# Substitutions in a nanobody against a fungal AMP-binding enzyme domain

The target is an AMP-binding enzyme C-terminal domain-containing protein from Physalacriaceae, possibly represented here by a single domain.

Target sequence: MNTFDPDRAKLSEEVETIIYTHPGQYVREVVVAGVSAGTSRNRHEKLLRAWIVLSKAGEKAGDPAVVDALRRWTERNLVKSKWLHGGIEVVGEFPESSNGKTLRRVLVDDYERRVGVFLKGKL

Starting nanobody (VHH): QVQLQESGGGLVQAGGSLRLSCAASGSSRPILIMGWYRQAPGKQRELVAHSSIIGITVYADSVKGRFTISRDNAKNTVYLQMNSLKPEDTAVYYCNAKTQSPSRRLQEYWGQGTQVTVSS

The two are predicted to dock like this:
Amino acid sequence: MNTFDPDRAKLSEEVETIIYTHPGQYVREVVVAGVSAGTSRNRHEKLLRAWIVLSKAGEKAGDPAVVDALRRWTERNLVKSKWLHGGIEVVGEFPESSNGKTLRRVLVDDYERRVGVFLKGKL
Amino acid sequence: QVQLQESGGGLVQAGGSLRLSCAASGSSRPILIMGWYRQAPGKQRELVAHSSIIGITVYADSVKGRFTISRDNAKNTVYLQMNSLKPEDTAVYYCNAKTQSPSRRLQEYWGQGTQVTVSS
């Protein structure tokens, strides 16, 4: 089974561009990256996930409405292999390096830790 | 710094056609989204159409079926074919371009605008 590589800049940029093009203009910042599926059987399988910082218009529309609108928008405009099966999360701010670069790995690690803690608690 | 040069505006009778062009220069990063907004006197600026670098297009409901956006990525140029023009299409049309900064934020650039006037 081939594992999706979430670090390929062109795939992430493609999905981010689609999110930015929603006519509602809900998004000020977006990061798309692959996350682990959350089980030991599928540790190498990655799902695309988005983190977004809302624009003023997105804040007025509200988190649940924006997330649903963006999910439908991406599914309308992308082939299934590029859908956000890992979900969409609204965040207040992205973590940044001292140089101002967004720390994508922090977002991924934080999510995967949360999923790992949840699974351990169920076992 | 991205600069946007619009052309193609003018005066046309209702039912007529115009083709707008906008060429972008000075960009060191790919231009993710290019498109057109318009503003009539006393009204808010509104989206008309935009096209992404990967070919996704969006139209305002008021122009669907009459306007067609197209884009030449090699030239960083976007075009708006406006057919079946109506007096309510009269406005200043602004080119807009969006690039992604290194911090993953959109940076937005505007042209100076071109007047489109549709007489009855």

On the target, the site centres on a helix bearing Glu13, Glu14, Glu16, Thr17, Ile18, Tyr20 and Thr21. Around it lie Pro23, Gln25, Trp73, the strand residues Arg28 and Glu29, and a stretch from Glu96 to Arg104. The nanobody, numbered sequentially along its chain, approaches with its three binding loops, CDR1 to CDR3.

All structures and outcomes here are computed, and experiments might show otherwise. Each variant makes one substitution in the working design, the best so far, and is compared with it.

## p.Ile54Val

Binder Ile54, in CDR2, packs against target Glu14 and Ile18. With valine, predicted binding is about the same. The shorter side chain has no lasting contact, but binder Ile33 reaches target Thr17 and binder Tyr37 hydrogen-bonds to target Gln25, which may compensate. Ile54 stays.

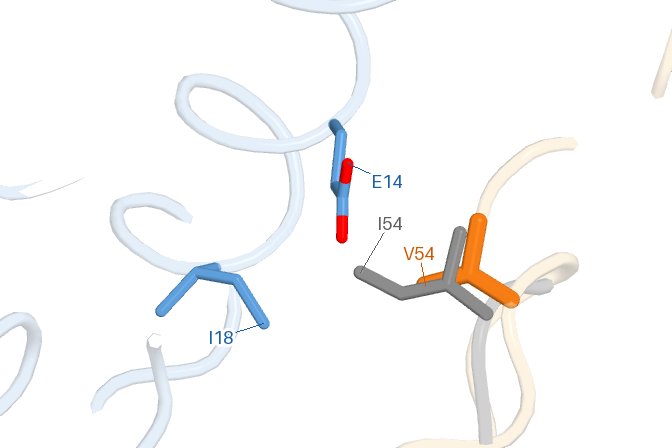
p.Ile54Val beside target Glu14 and Ile18, with the old side chain gray, the new one orange and target residues blue. Throughout, dashed lines are the polar contacts of just the one model drawn; only those that persist from model to model count as bonds in the text.

## p.Gln100Ala

In CDR3, binder Gln100 only grazes target Glu16, Tyr20 and Val30. The alanine variant ranks level with the working design and is set aside. Alanine makes no persistent contact, so glutamine probably contributes little at this stage.

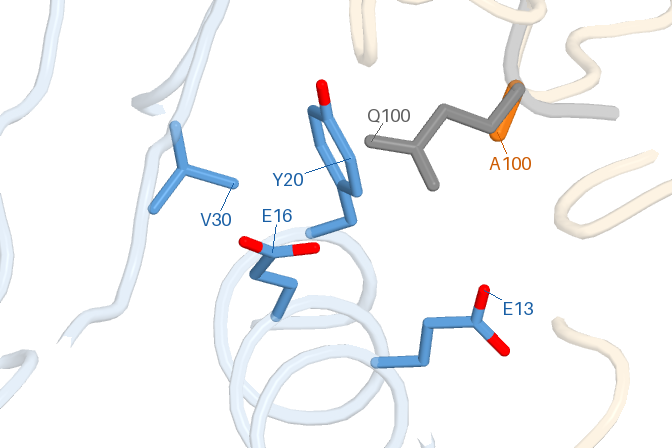
p.Gln100Ala with target Glu13, Glu16, Tyr20 and Val30.

## p.Arg105Glu

Binder Arg105, in CDR3, forms salt bridges with target Glu29 and Glu96, although target Arg28 is close by. Reversing its charge brings a predicted loss. The variant has no reliable pose, plausibly because an acid now faces the acids that held the arginine.

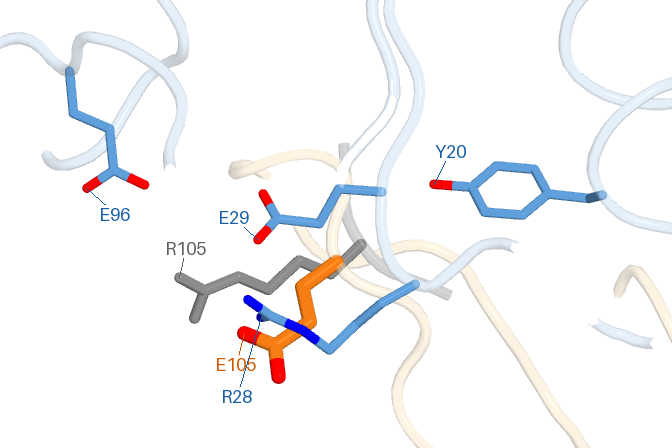
p.Arg105Glu with target Tyr20, Arg28, Glu29 and Glu96.

## p.Ser103Phe

The backbone of binder Ser103, in CDR3, hydrogen-bonds to target Thr102. Phenylalanine leaves the ranking essentially unchanged. Its ring lies against target Gly100 and Lys101, but the Thr102 bond goes, as does the hold of binder His50 on target Thr21. These changes may cancel, and serine stays.

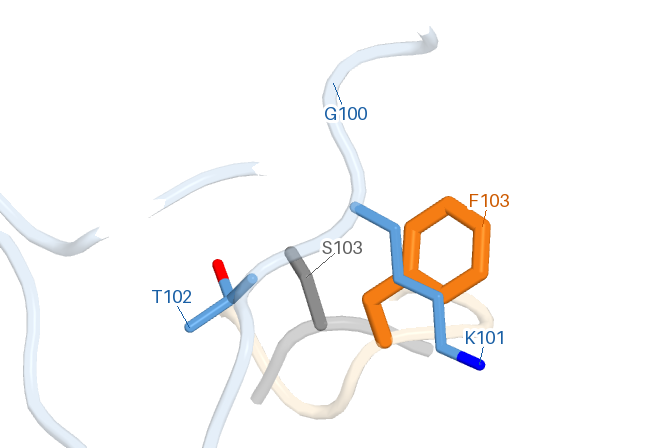
p.Ser103Phe with target Gly100, Lys101 and Thr102, the old binder overlaid on the new pose.

## p.Arg104Leu

Binder Arg104, in CDR3, forms a salt bridge with target Glu16 and a backbone hydrogen bond to target Tyr20. It also rests against the target's own Arg104, despite their like charges. With leucine, predicted binding is weaker. No dependable pose emerges, suggesting that a hydrophobic side chain cannot replace arginine's polar interactions here.

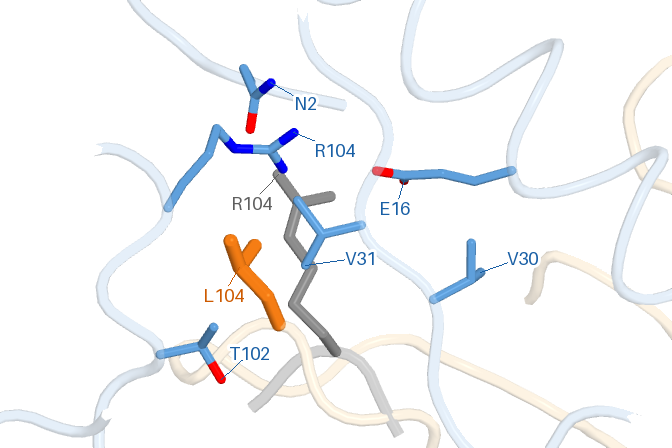
p.Arg104Leu with target residues including Glu16, Thr102 and Arg104.

## p.Arg105Tyr

Tyrosine now replaces the binder arginine that bridges target Glu29 and Glu96. This variant ranks lower, and its placement on the target is uncertain. Since a neutral ring fares poorly as well as an acid, the missing positive charge is a likely common cause. Arg105 is retained.

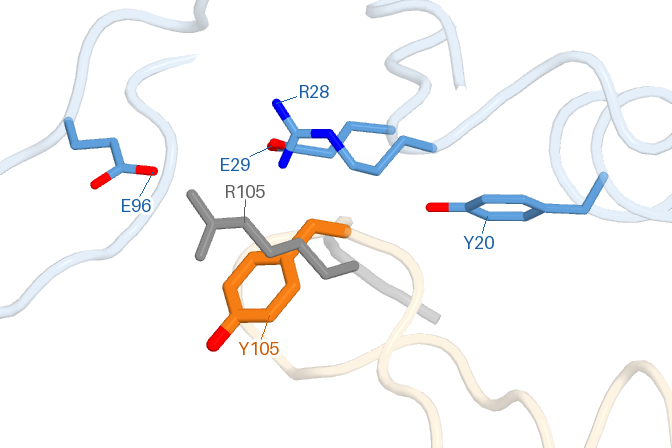
p.Arg105Tyr with target Tyr20, Arg28, Glu29 and Glu96.

## p.Ser52Asn

Binder Ser52, in CDR2, brushes target Thr17 and Thr21. Asparagine gives no clear predicted change. It packs on Thr21 and hydrogen-bonds to its backbone, but the pose shifts, separating binder Ile33 from Thr21 and binder Ser103 from target Thr102. The new bond seems to be paid for elsewhere, and serine remains.

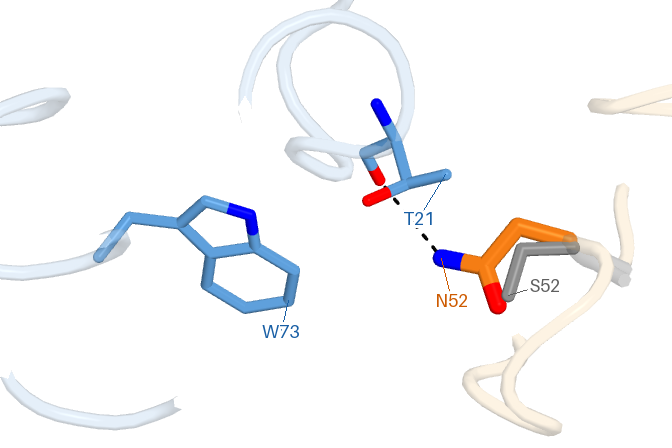
p.Ser52Asn with target Thr21 and Trp73, the old binder overlaid on the new pose.

## p.Ile54Glu

This substitution puts an acid where binder Ile54 meets target Glu14 and Ile18. The result is a predicted loss, with no trustworthy pose. Valine is tolerated here, so lost packing alone is an unlikely cause. More probably, the carboxylate is repelled by Glu14 and poorly suited to nonpolar Ile18.

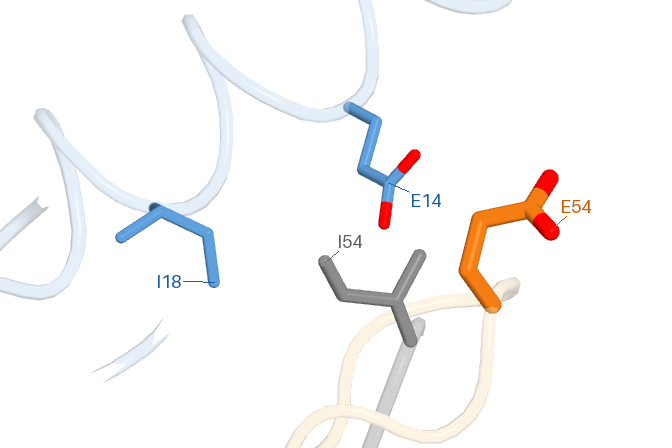
p.Ile54Glu with target Glu14 and Ile18.

## p.Val58Met

Binder Val58, in CDR2, sits against target Pro23 and Trp73. Methionine ranks about equally and is not adopted. It keeps only Pro23, while binder Ile56 takes up Trp73 and binder Ser52 replaces His50 against target Thr21. The longer chain appears merely to redistribute the packing.

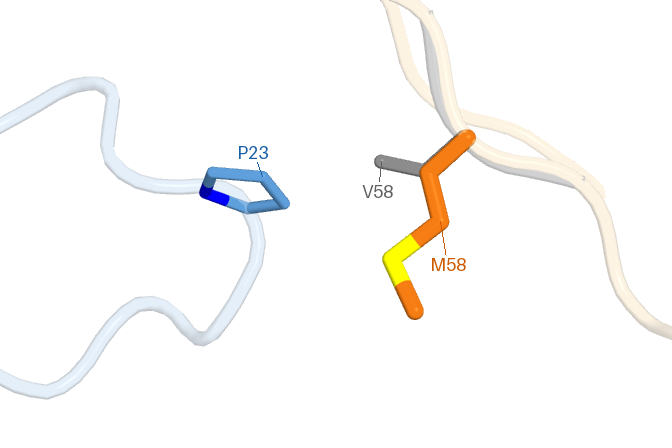
p.Val58Met with target Pro23, the old binder overlaid on the new pose.

## p.Ile56Val

Binder Ile56, also in CDR2, packs against target Ile18. Shortening it to valine yields a predicted gain. Val56 lies against target Trp73, while binder Ser103 loses its bond to target Thr102. The smaller branched side chain may let the loop sit more comfortably on this hydrophobic patch. Val56 enters the working design.

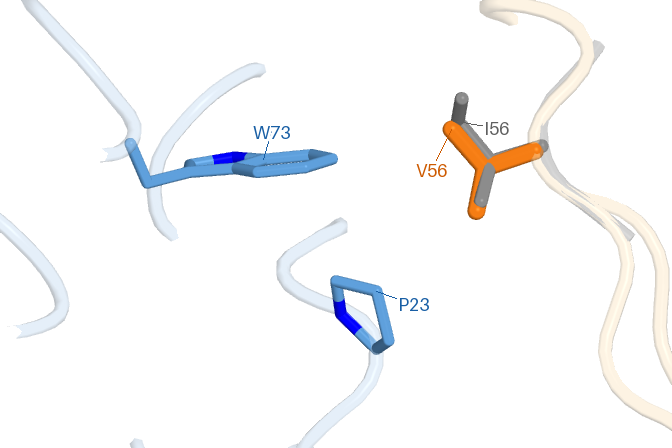
p.Ile56Val with target Pro23 and Trp73, the old binder overlaid on the new pose.

## p.Ser103Gly

Binder Ser103 now only skims target Gly100 and Thr102. With glycine, predicted binding holds steady. A hydrogen bond forms between its backbone and that of Thr102, yet brings no evident benefit. Together with the phenylalanine result, this suggests a permissive position. Serine is kept.

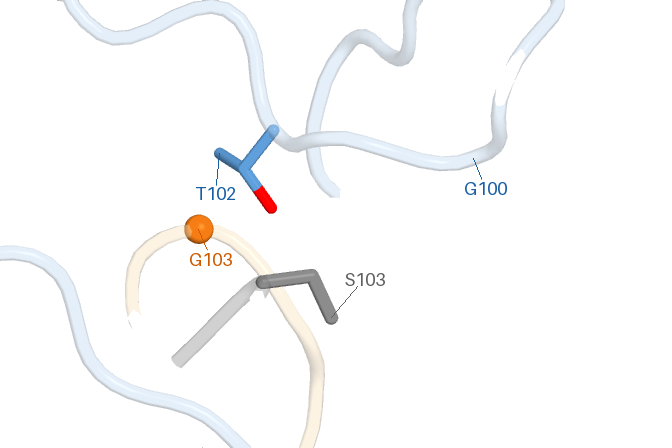
p.Ser103Gly with target Gly100 and Thr102.

## p.Gln100Tyr

In the current working design, binder Gln100 hydrogen-bonds to target Glu16 and packs on target Tyr20. With tyrosine, predicted binding is stronger. Tyr100 preserves both interactions and adds packing against target Glu13, while binder Arg105 gains a hydrogen bond to target Thr102. Alanine's earlier neutrality suggests an underused position, where a ring can cover more of the helix and still offer a polar group. Tyr100 is carried forward.

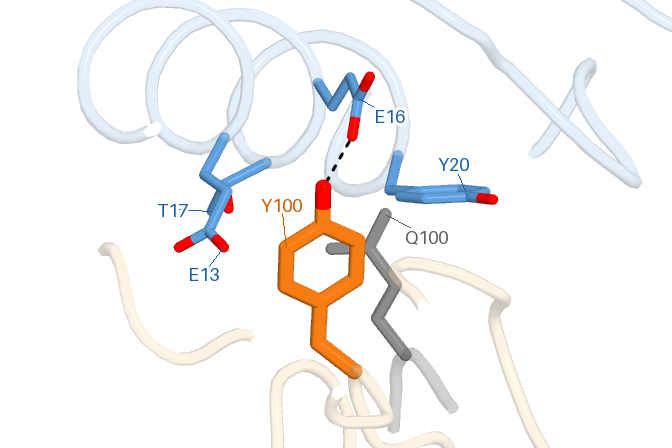
p.Gln100Tyr with target Glu13, Glu16, Thr17 and Tyr20.

## p.Leu32Ile

Binder Leu32, in CDR1, packs against target Thr17 and Tyr20. Its isomer isoleucine ranks higher, although it touches both only lightly. Binder Ile33 gains packing on Tyr20, and binder Tyr37 and His50 hydrogen-bond to target Gln25 and the Thr21 backbone, respectively. Some CDR2 packing on target Thr21 and Pro23 is lost. The benefit is probably indirect, with the altered branching letting neighbours settle. Ile32 joins the working design.

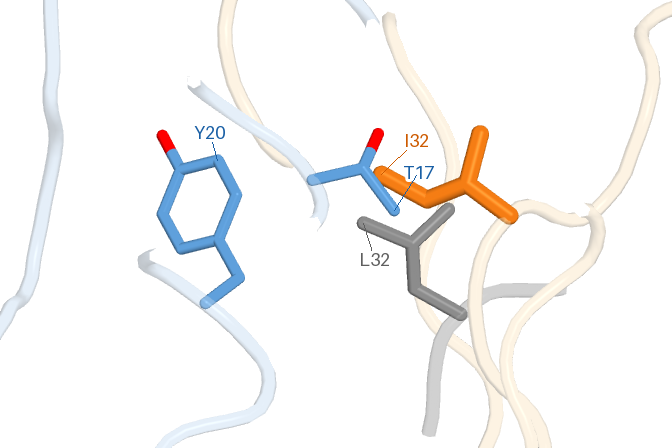
p.Leu32Ile with target Thr17 and Tyr20.

## p.Arg104Lys

By this stage binder Arg104 forms its salt bridge with target Glu13 and still rests against target Arg104. Lysine causes a large predicted loss. It finds no stable partner, the pose moves, and binder Ile33 and Tyr37 lose their contacts. Binder Arg29 pairs with Glu13 instead. Neither lysine nor leucine serves, so arginine's flat guanidinium group probably matters beyond its charge.

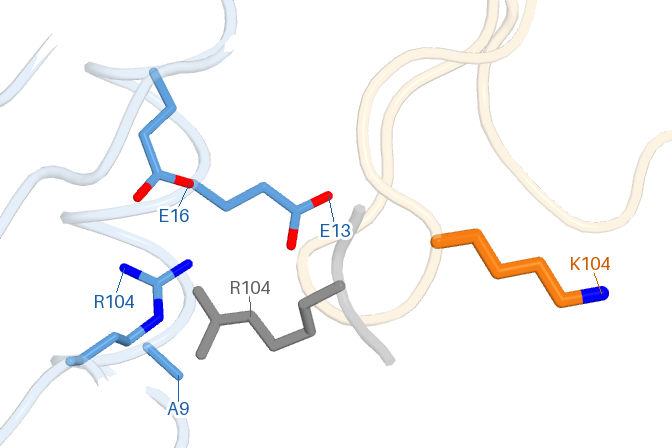
p.Arg104Lys with target Ala9, Glu13, Glu16 and Arg104.

## p.Leu106Met

Binder Leu106, in CDR3, packs against target Tyr20. The methionine variant ranks far lower. Met106 still meets Tyr20, but binder Ile33 leaves target Tyr20 and Thr21, and binder Tyr37 loses target Gln25. New contacts, including binder Arg29 with target Glu13, evidently do not compensate. Leucine's branched shape may help hold the surrounding interface in register, and it stays.

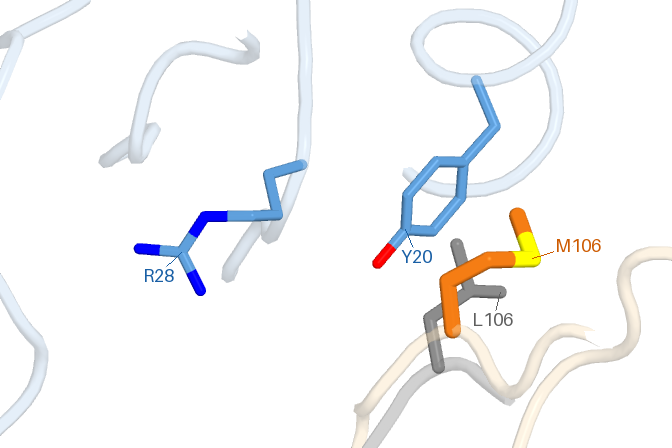
p.Leu106Met with target Tyr20 and Arg28.

## p.Pro102Gly

Binder Pro102, in CDR3, has no sustained contact with the target. With glycine, predicted binding is much weaker. Glycine makes no contact either, and binder Arg105 loses its packing on target Glu29, which hardly explains so large an effect. Proline may restrain the loop that presents Arg104 and Arg105, and it is retained.

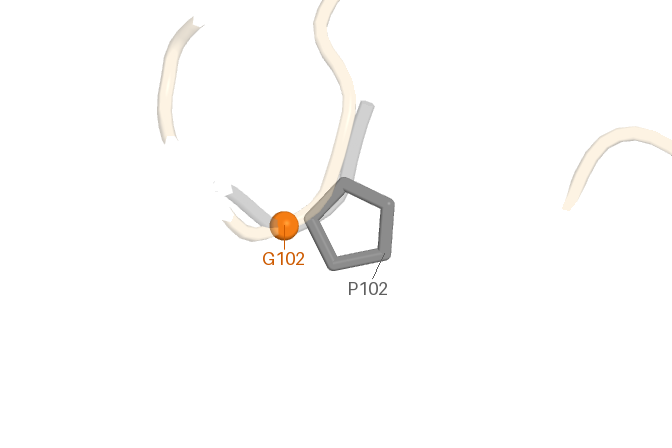
p.Pro102Gly, with no target residue near enough to be drawn.

## p.Pro30Ile

Binder Pro30, in CDR1, likewise lacks a steady target partner. A large predicted loss follows its replacement by isoleucine. Ile30 gains no partner, and the pose shifts. Binder Ile32, Ser52 and Ile54 add packing on the target helix, but Ile33 and Tyr37 lose their contacts. Proline probably shapes CDR1, and it too remains.

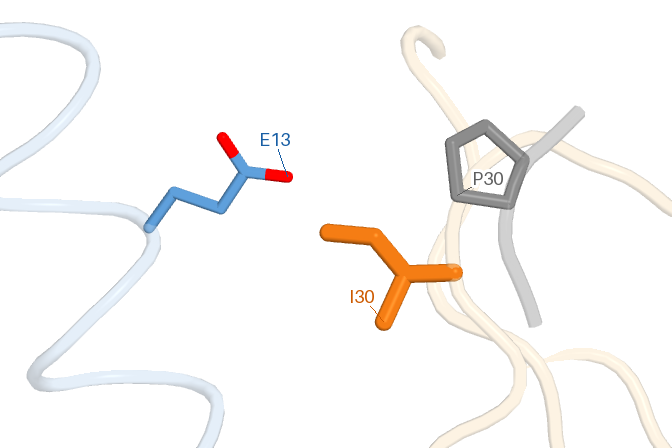
p.Pro30Ile with target Glu13.

## The resulting design

The best design combines p.Ile56Val, p.Gln100Tyr and p.Leu32Ile. It ranks far higher than the starting nanobody, and its interface is predicted with confidence.

Final sequence: QVQLQESGGGLVQAGGSLRLSCAASGSSRPIIIMGWYRQAPGKQRELVAHSSIIGVTVYADSVKGRFTISRDNAKNTVYLQMNSLKPEDTAVYYCNAKTYSPSRRLQEYWGQGTQVTVSS

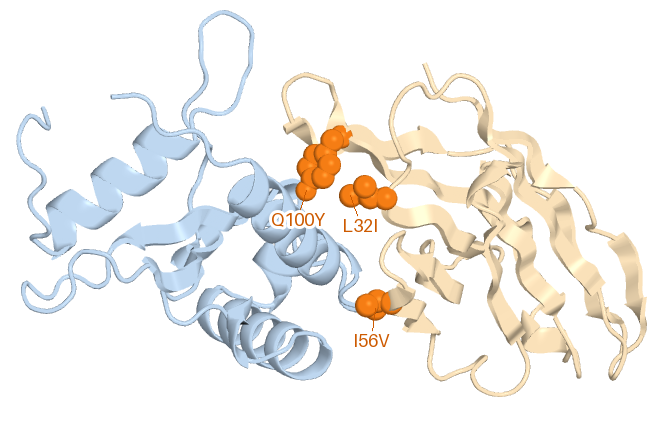
The final complex, with the target pale blue, the binder pale orange and the substituted side chains as orange spheres.

## What this target wants from a binder

The predictions favor branched hydrophobic side chains along the target helix. Binder Ile33 and Leu106 cover target Tyr20, while Ile54 and Val56 share target Ile18, and Val58 meets target Pro23 and Trp73. Isoleucine is preferred to leucine at binder position 32, apparently for its effect on neighbours.

Among polar contacts, they favor binder Tyr100 bonded to target Glu16, Arg104 paired with target Glu13, and Arg105 with target Glu29 and Glu96. Hydrogen bonds from binder Tyr37 to target Gln25 and from His50 to the target Thr21 backbone complete the modelled interface, though neither binder residue is tested by substitution.

The predictions disfavor an acid at binder position 54, methionine at 106, and every replacement tried for Arg104, Arg105, Pro30 and Pro102, even though the prolines make no steady target contact. Binder positions 52, 58 and 103 tolerate the substitutions tried, but a new contact there does not by itself bring a predicted gain.